The target was a Uma2 family endonuclease from Hymenobacter.

Target sequence: MAGPSRLHQDYSGNIFGEVRQHLKGQPCRVYHAPFDVRLTTGGANGDAQIQTVVQPDICVVCDPAKLDDRGCLGAPDWIVEILSPGTVGRDTKIKFDLYEESGVAEYWIVFSGEKMMAAFLLDGGQYRLAGEYYTPGPIPVGTLPGLALEWSEVFAGT

Starting binder sequence: MSEEVKKKFNYLATRLYLDLPLGFRGAGSIRKYLMTGDPSVLSPEKGDVDKEEVKKLIEETEKFLEEYEKEYGDSDSEEIKVLKRMLEAAKELL

Predicted starting complex, target first:
Amino acid sequence: MAGPSRLHQDYSGNIFGEVRQHLKGQPCRVYHAPFDVRLTTGGANGDAQIQTVVQPDICVVCDPAKLDDRGCLGAPDWIVEILSPGTVGRDTKIKFDLYEESGVAEYWIVFSGEKMMAAFLLDGGQYRLAGEYYTPGPIPVGTLPGLALEWSEVFAGT
Amino acid sequence: MSEEVKKKFNYLATRLYLDLPLGFRGAGSIRKYLMTGDPSVLSPEKGDVDKEEVKKLIEETEKFLEEYEKEYGDSDSEEIKVLKRMLEAAKELL
Repeated sequence: MAGPSRLHQDYSGNIFGEVRQHLKGQPCRVYHAPFDVRLTTGGANGDAQIQTVVQPDICVVCDPAKLDDRGCLGAPDWIVEILSPGTVGRDTKIKFDLYEESGVAEYWIVFSGEKMMAAFLLDGGQYRLAGEYYTPGPIPVGTLPGLALEWSEVFAGT
Repeated sequence: MSEEVKKKFNYLATRLYLDLPLGFRGAGSIRKYLMTGDPSVLSPEKGDVDKEEVKKLIEETEKFLEEYEKEYGDSDSEEIKVLKRMLEAAKELL
């Protein structure tokens, strides 16, 4: 099995670095994999609760009560997943549904090979596509209104 | 359209959109296709999608469009045109 490519690590590092710099002096925290996020789904209408553990490439947690020594318990505000060539489409759809149901407010899918990303925002319990970014220009972060990443900086190192 | 129709539209459009960059290698070309309707911009290389889920999503979208046209007529808004283009592209993934 292949680990993350150098390109994946470049993009992860670029995003993480910009976010970390922005969050300096603010209550939100940013983490990169490996970092356990324990999400609970179900339980509505008497259904059993199911806990799923994921290790997103990047996540931002603004509620410190969710952080413990093992990682994040509950939904981060923002998750970024960087897809590699080996990523199976079913796995991406499962994560999309999981993050939507768990209440992750913002979800980015980064297509590393295409230098493109899609941003989704949770609205009334349902994700909507906030934007797709595949050319130079600002990429706004919906959960962090003072932050926009530059596409050229996100995809730098290629 | 009503709030309930908007919610169903968003569900279908979002799920169809996810399948396209996963199913067509060269995700940047998907936006060009959706804006223009020109299928020649789509990559001939295909990725890995859940074909059973794609079939179900196509069926739900076709039903939505049928009901939408009964309620609102067949004069298409830009968003309905885009949804129809997504539907046509999704059929190519089967």

All structures and outcomes here were computed rather than measured, with each substitution's effect inferred from a predicted model of the interface.

## Y11K and R31I

The first variant combined Y11K with R31I and gave a large predicted loss against the starting design, our initial reference. Binder Tyr11 had only grazed target Gln126, while binder Arg31 had formed a salt bridge with target Glu132 and a hydrogen bond with Tyr134. The variant could not be placed reliably on the target, leaving neither substitution singled out.

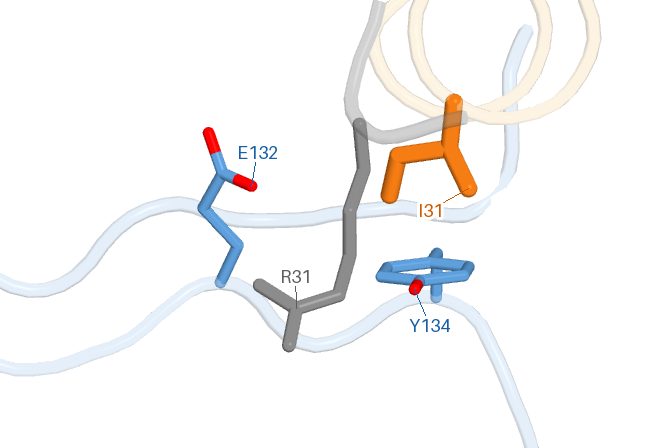
R31I beside target Glu132 and Tyr134, with the old side chain gray, the new one orange and target residues blue. Throughout, dashed lines are the polar contacts of just the one model drawn; the text counts only contacts that most of the models share.

## L18V and A27R

With L18V and A27R, the design was expected to be a much weaker binder. In the reference, binder Leu18 lay against target Lys93 and Phe96, and binder Ala27 against target Glu114. No convincing complex emerged. Valine may have been too short, or arginine too bulky despite the nearby negative charge.

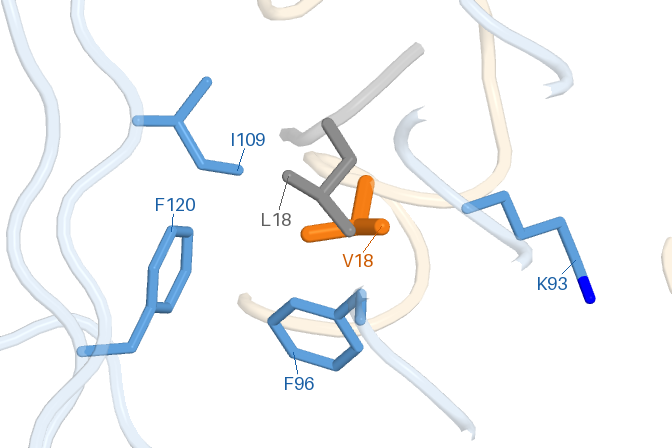
L18V with target Lys93, Phe96, Ile109 and Phe120.

## R15K, P21V and A27P

Together, R15K, P21V and A27P produced a large predicted gain. In the binder's first helix, Lys15 kept arginine's salt bridges to target Asp97 and Glu100 and added a backbone hydrogen bond to Lys93. Val21 retained proline's contact with target Phe111 and also reached Met116. In the second helix, Pro27 rested on target Glu114, as alanine had.

Proline tends to disrupt a helix internally but suits its start, so both proline changes may have helped, though neither was tested alone. This variant became the reference.

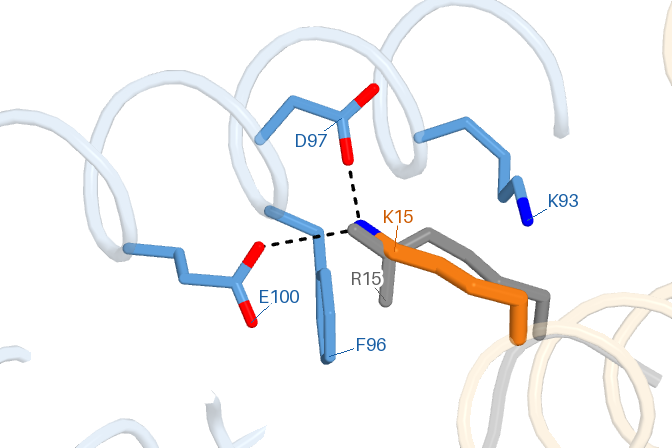
R15K with target Lys93, Phe96, Asp97 and Glu100.

## Y17H and L22H

Introducing Y17H and L22H was predicted to be strongly deleterious, and left the binding pose uncertain. Binder Tyr17 had covered target Phe120 and Leu129 and hydrogen-bonded to Glu132. Binder Leu22 had nestled against target Gly89, Thr92, Lys93 and Phe111. Polar histidine was plausibly a poor substitute in this largely nonpolar packing.

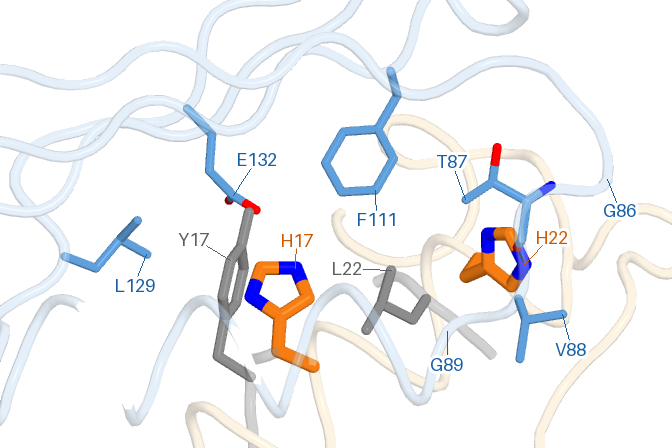
L22H and Y17H with target residues including Gly89, Phe111, Leu129 and Glu132.

## T14E, L18D and D48Y

The variant carrying T14E, L18D and D48Y was a far poorer predicted binder, with no dependable placement. Binder Thr14 and Leu18 had both touched target Phe96, and Thr14 also met Phe120 and hydrogen-bonded to the Tyr127 backbone. The binder's loop residue Asp48 had shared a backbone hydrogen bond with target Gly89. Burying two carboxylates against an aromatic patch was probably costly, although the loop change could also have contributed.

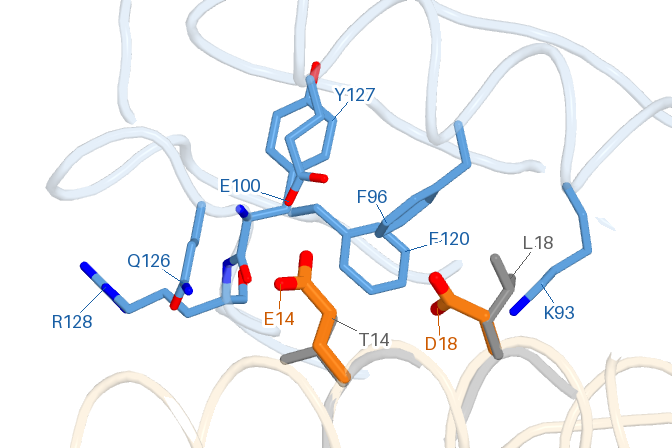
T14E and L18D, laid onto the reference pose, with target residues including Lys93, Phe96, Phe120 and Tyr127.

## T14M and Y17M

A predicted loss followed from T14M and Y17M. Binder Met14 touched target Phe96 and Glu100, giving up threonine's contact with Phe120 and its hydrogen bond to the Tyr127 backbone. Binder Met17 kept only target Leu129 among tyrosine's partners. The binder shifted, and its Lys15 lost the bridge to target Glu100. Hydrophobicity alone apparently could not replace the shapes and hydroxyl groups of the original pair.

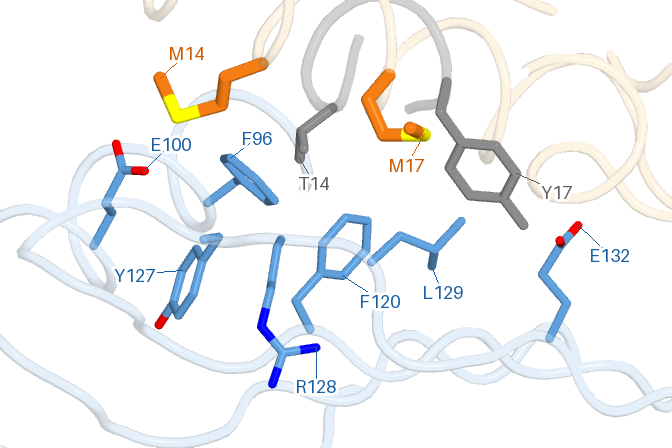
T14M and Y17M with target residues including Phe96, Glu100, Phe120 and Leu129.

## L18K and R25K

Pairing L18K with R25K led to a large predicted loss. Binder Lys18 still touched target Phe96 and found a salt bridge to Asp97, but no longer lay against Lys93. In the binder's loop, Arg25 had bonded to target Glu114 and the Pro85 backbone, whereas Lys25 made no lasting contact. The pose moved, and binder Asn10 lost its hydrogen bonds to target Gln126 and Tyr127. The new salt bridge evidently did not compensate.

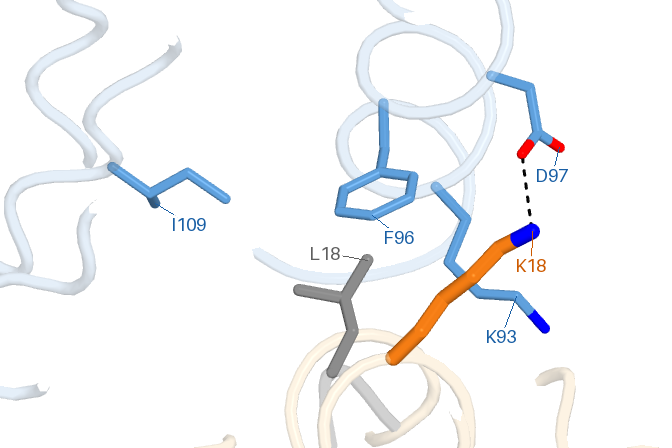
L18K with target Lys93, Phe96, Asp97 and Ile109.

## N10F and L22K

N10F with L22K was expected to make a much weaker binder, and no reliable complex was obtained. Phenylalanine could not supply the side-chain hydrogen bonding of binder Asn10, which had engaged target Gln126 and the Tyr127 backbone. Lysine at binder position 22 would have put a positive charge beside target Lys93 and Phe111. Either could have explained the result.

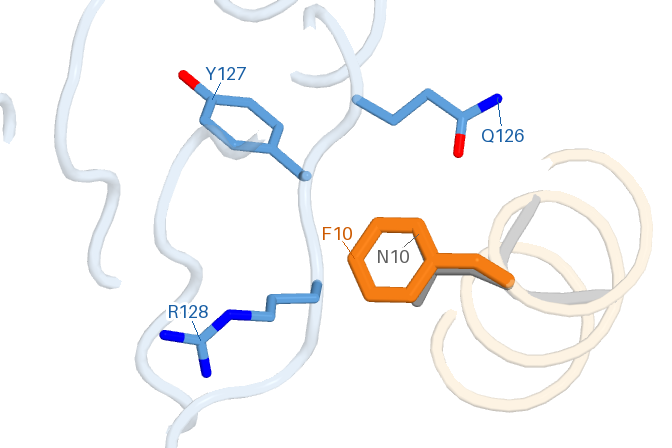
N10F, laid onto the reference pose, with target Gln126, Tyr127 and Arg128.

## K7F, N10L and R31F

The combination of K7F, N10L and R31F was also predicted to be strongly deleterious. Binder Lys7 and Asn10 had hydrogen-bonded to the target strand bearing Gln126, and binder Arg31 had leaned on target Tyr134. Losing polar groups along that strand may have mattered, but without a trustworthy pose the cause stayed open.

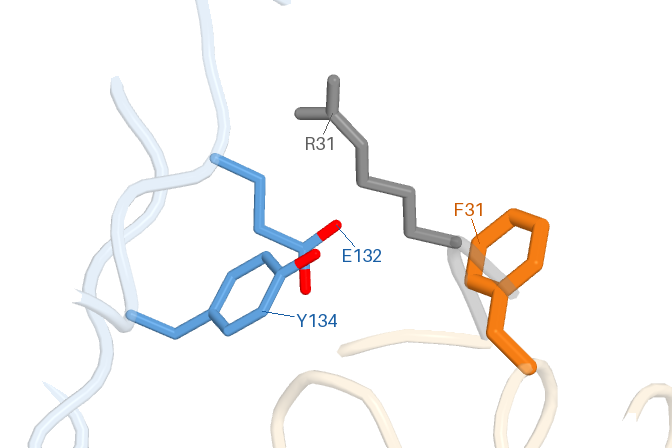
R31F, laid onto the reference pose, with target Glu132 and Tyr134.

## K7R and G28V

K7R and G28V yielded a better predicted binder. Where binder Lys7 had made a backbone hydrogen bond to target Gln126, Arg7 lay along that residue and bonded to the Gly124 backbone. Binder Gly28 had hardly reached the target, but Val28 packed against its Met116 and Tyr134, and neighboring binder Pro27 picked up target Phe111 and Met116.

The added nonpolar contact may have outweighed losses elsewhere, including the bridge from binder Arg25 to target Glu114. Both substitutions entered the reference, their separate contributions unknown.

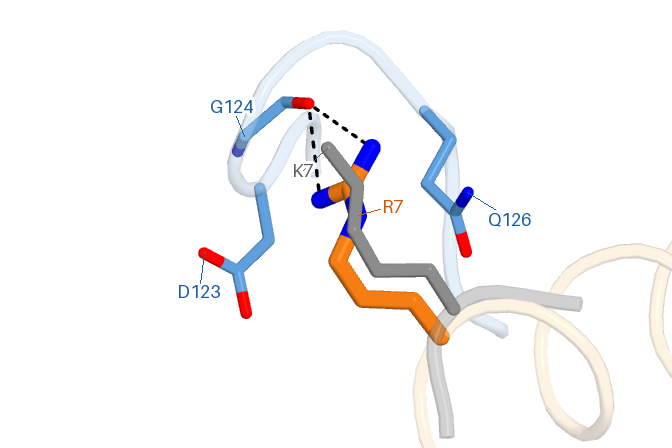
K7R with target Asp123, Gly124 and Gln126.

## R31V

On its own, R31V brought a further predicted gain. Binder Val31 gave up arginine's salt bridge to target Glu132, but stayed against Glu132 and Tyr134 and added Met116. Binder Leu22 regained contact with target Lys93 and Phe111, while binder Tyr17 lost its hydrogen bond to target Glu132.

Compact packing beside binder Val28 seemed worth more than those polar bonds. The earlier isoleucine and phenylalanine here had come with other substitutions and without Val28, so they were not direct comparisons. This variant became the reference.

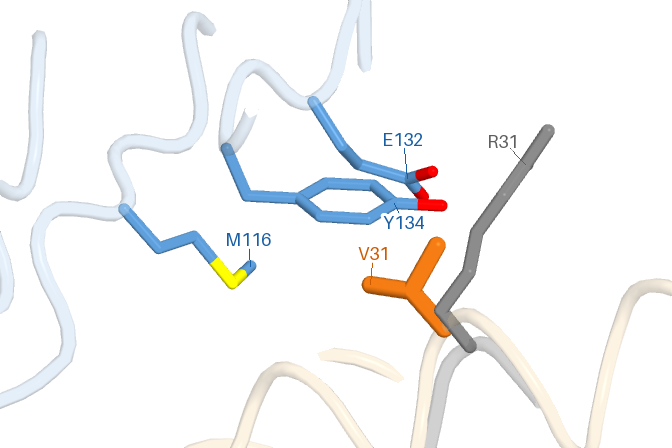
R31V with target Met116, Glu132 and Tyr134.

## T14M and L18W

Combining T14M with L18W made a far poorer predicted binder. Binder Met14 kept target Phe96 and Phe120 but lacked threonine's hydrogen bond. Binder Trp18 held target Phe96 and exchanged Lys93 for Thr92 and Ile109. Meanwhile, binder Tyr17 lost target Ala118 and Phe120, and binder Lys15 lost target Glu100, suggesting that the larger side chains disturbed their neighbors' fit.

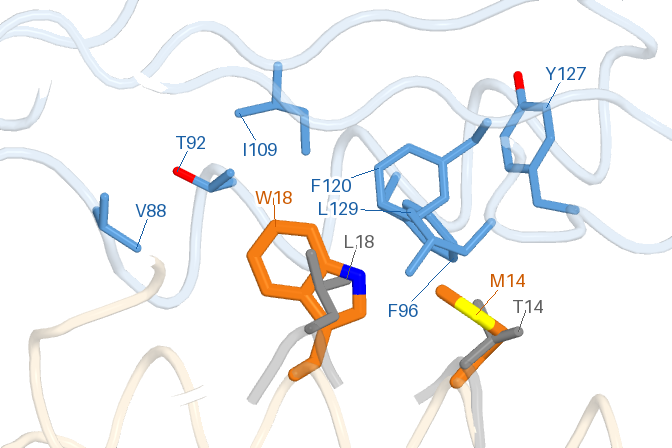
T14M and L18W with target residues including Thr92, Phe96, Ile109 and Phe120.

## K15R

The reversion K15R was predicted to be roughly neutral, so lysine stayed. Binder Arg15 preserved the salt bridges to target Asp97 and Glu100 and added packing on Phe96, but approached the like charge of Lys93. Binder Asn10 also lost its hydrogen bonds. Either basic residue appeared to serve, hinting that the earlier three-substitution gain owed more to P21V or A27P.

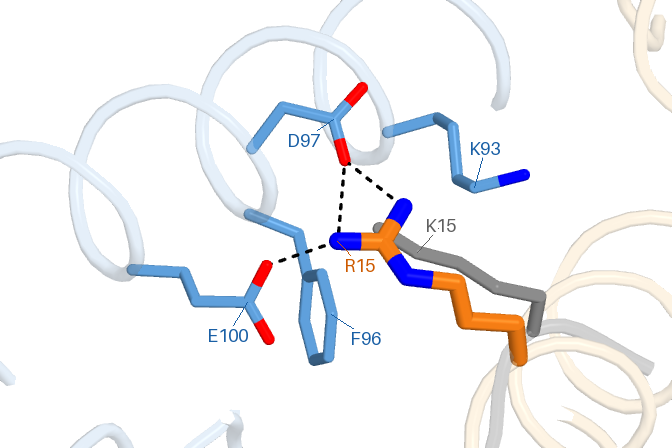
K15R with target Lys93, Phe96, Asp97 and Glu100.

## Y17Q and L18A

A large predicted loss came with Y17Q and L18A, and the binder found no well-defined position. Its Tyr17 had spanned target Ala118, Phe120, Leu129 and Glu132, while its Leu18 covered target Lys93 and Phe96. Shrinking both probably removed too much nonpolar surface from the middle of the interface.

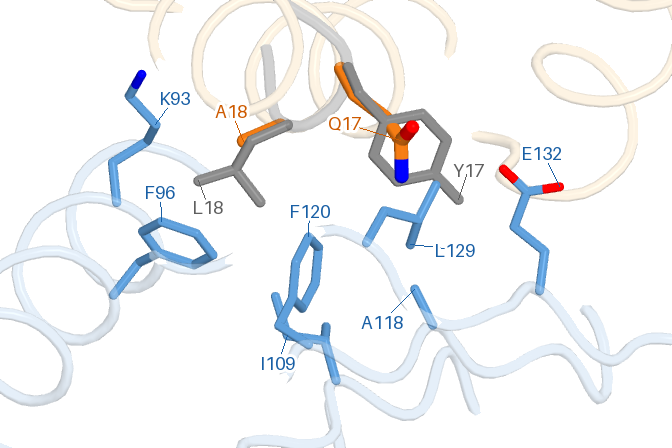
Y17Q and L18A, laid onto the reference pose, with target residues including Phe96, Ala118, Phe120 and Leu129.

## N10F, L18T and V21L

With N10F, L18T and V21L, the design was expected to be a much weaker binder. Binder Phe10 traded asparagine's hydrogen bonds for packing on target Arg128. Binder Thr18 kept leucine's partners and added target Phe120, and binder Leu21 touched target Phe111 as valine had. Elsewhere, binder Arg7 lost its bond to target Gly124, and binder Tyr17 lost target Ala118 and Glu132. The missing hydrogen bonds and a more polar position 18 were plausible causes.

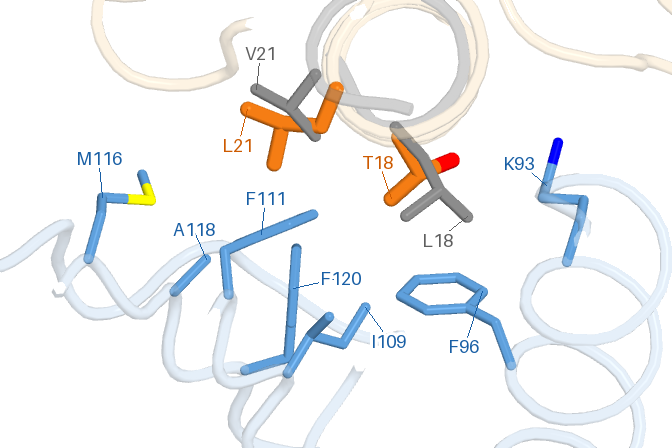
L18T and V21L with target residues including Lys93, Phe96, Phe111 and Phe120.

## What the predictions favored

The best design was the R31V variant, carrying K7R, R15K, P21V, A27P, G28V and R31V. It was a far better predicted binder than the start, with a confidently modelled interface.

Final binder sequence: MSEEVKRKFNYLATKLYLDLVLGFRGPVSIVKYLMTGDPSVLSPEKGDVDKEEVKKLIEETEKFLEEYEKEYGDSDSEEIKVLKRMLEAAKELL

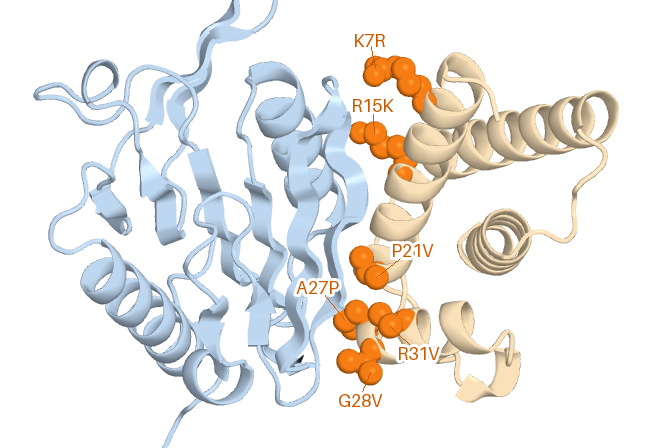
The final complex, with the target pale blue, the binder pale orange and side chains that differ from the start as orange spheres.

The predictions favored a closely fitted, largely nonpolar center. Binder Thr14, Tyr17 and Leu18 covered the patch around target Phe96 and Phe120, with Val21 and Leu22 against target Phe111. On the binder's second helix, compact Pro27, Val28 and Val31 suited the surface around target Met116 and Tyr134.

At the edges, the favored binder side chains were polar: Arg7 and Asn10 hydrogen-bonded to the target's Gly124 to Tyr127 stretch, and lysine or arginine at position 15 faced target Asp97 and Glu100. Binder Asp19 and Glu53 paired with target Lys93, and binder Asp50 with target Arg90, though these three were never varied.

The predictions argued against replacing binder Asn10 with a hydrophobe, adding charge or polarity to the center, or resizing Thr14, Tyr17 or Leu18. Every variant that changed Leu18 was a far poorer predicted binder. These warnings all came from combined substitutions, so they applied more firmly to the region than to any single residue.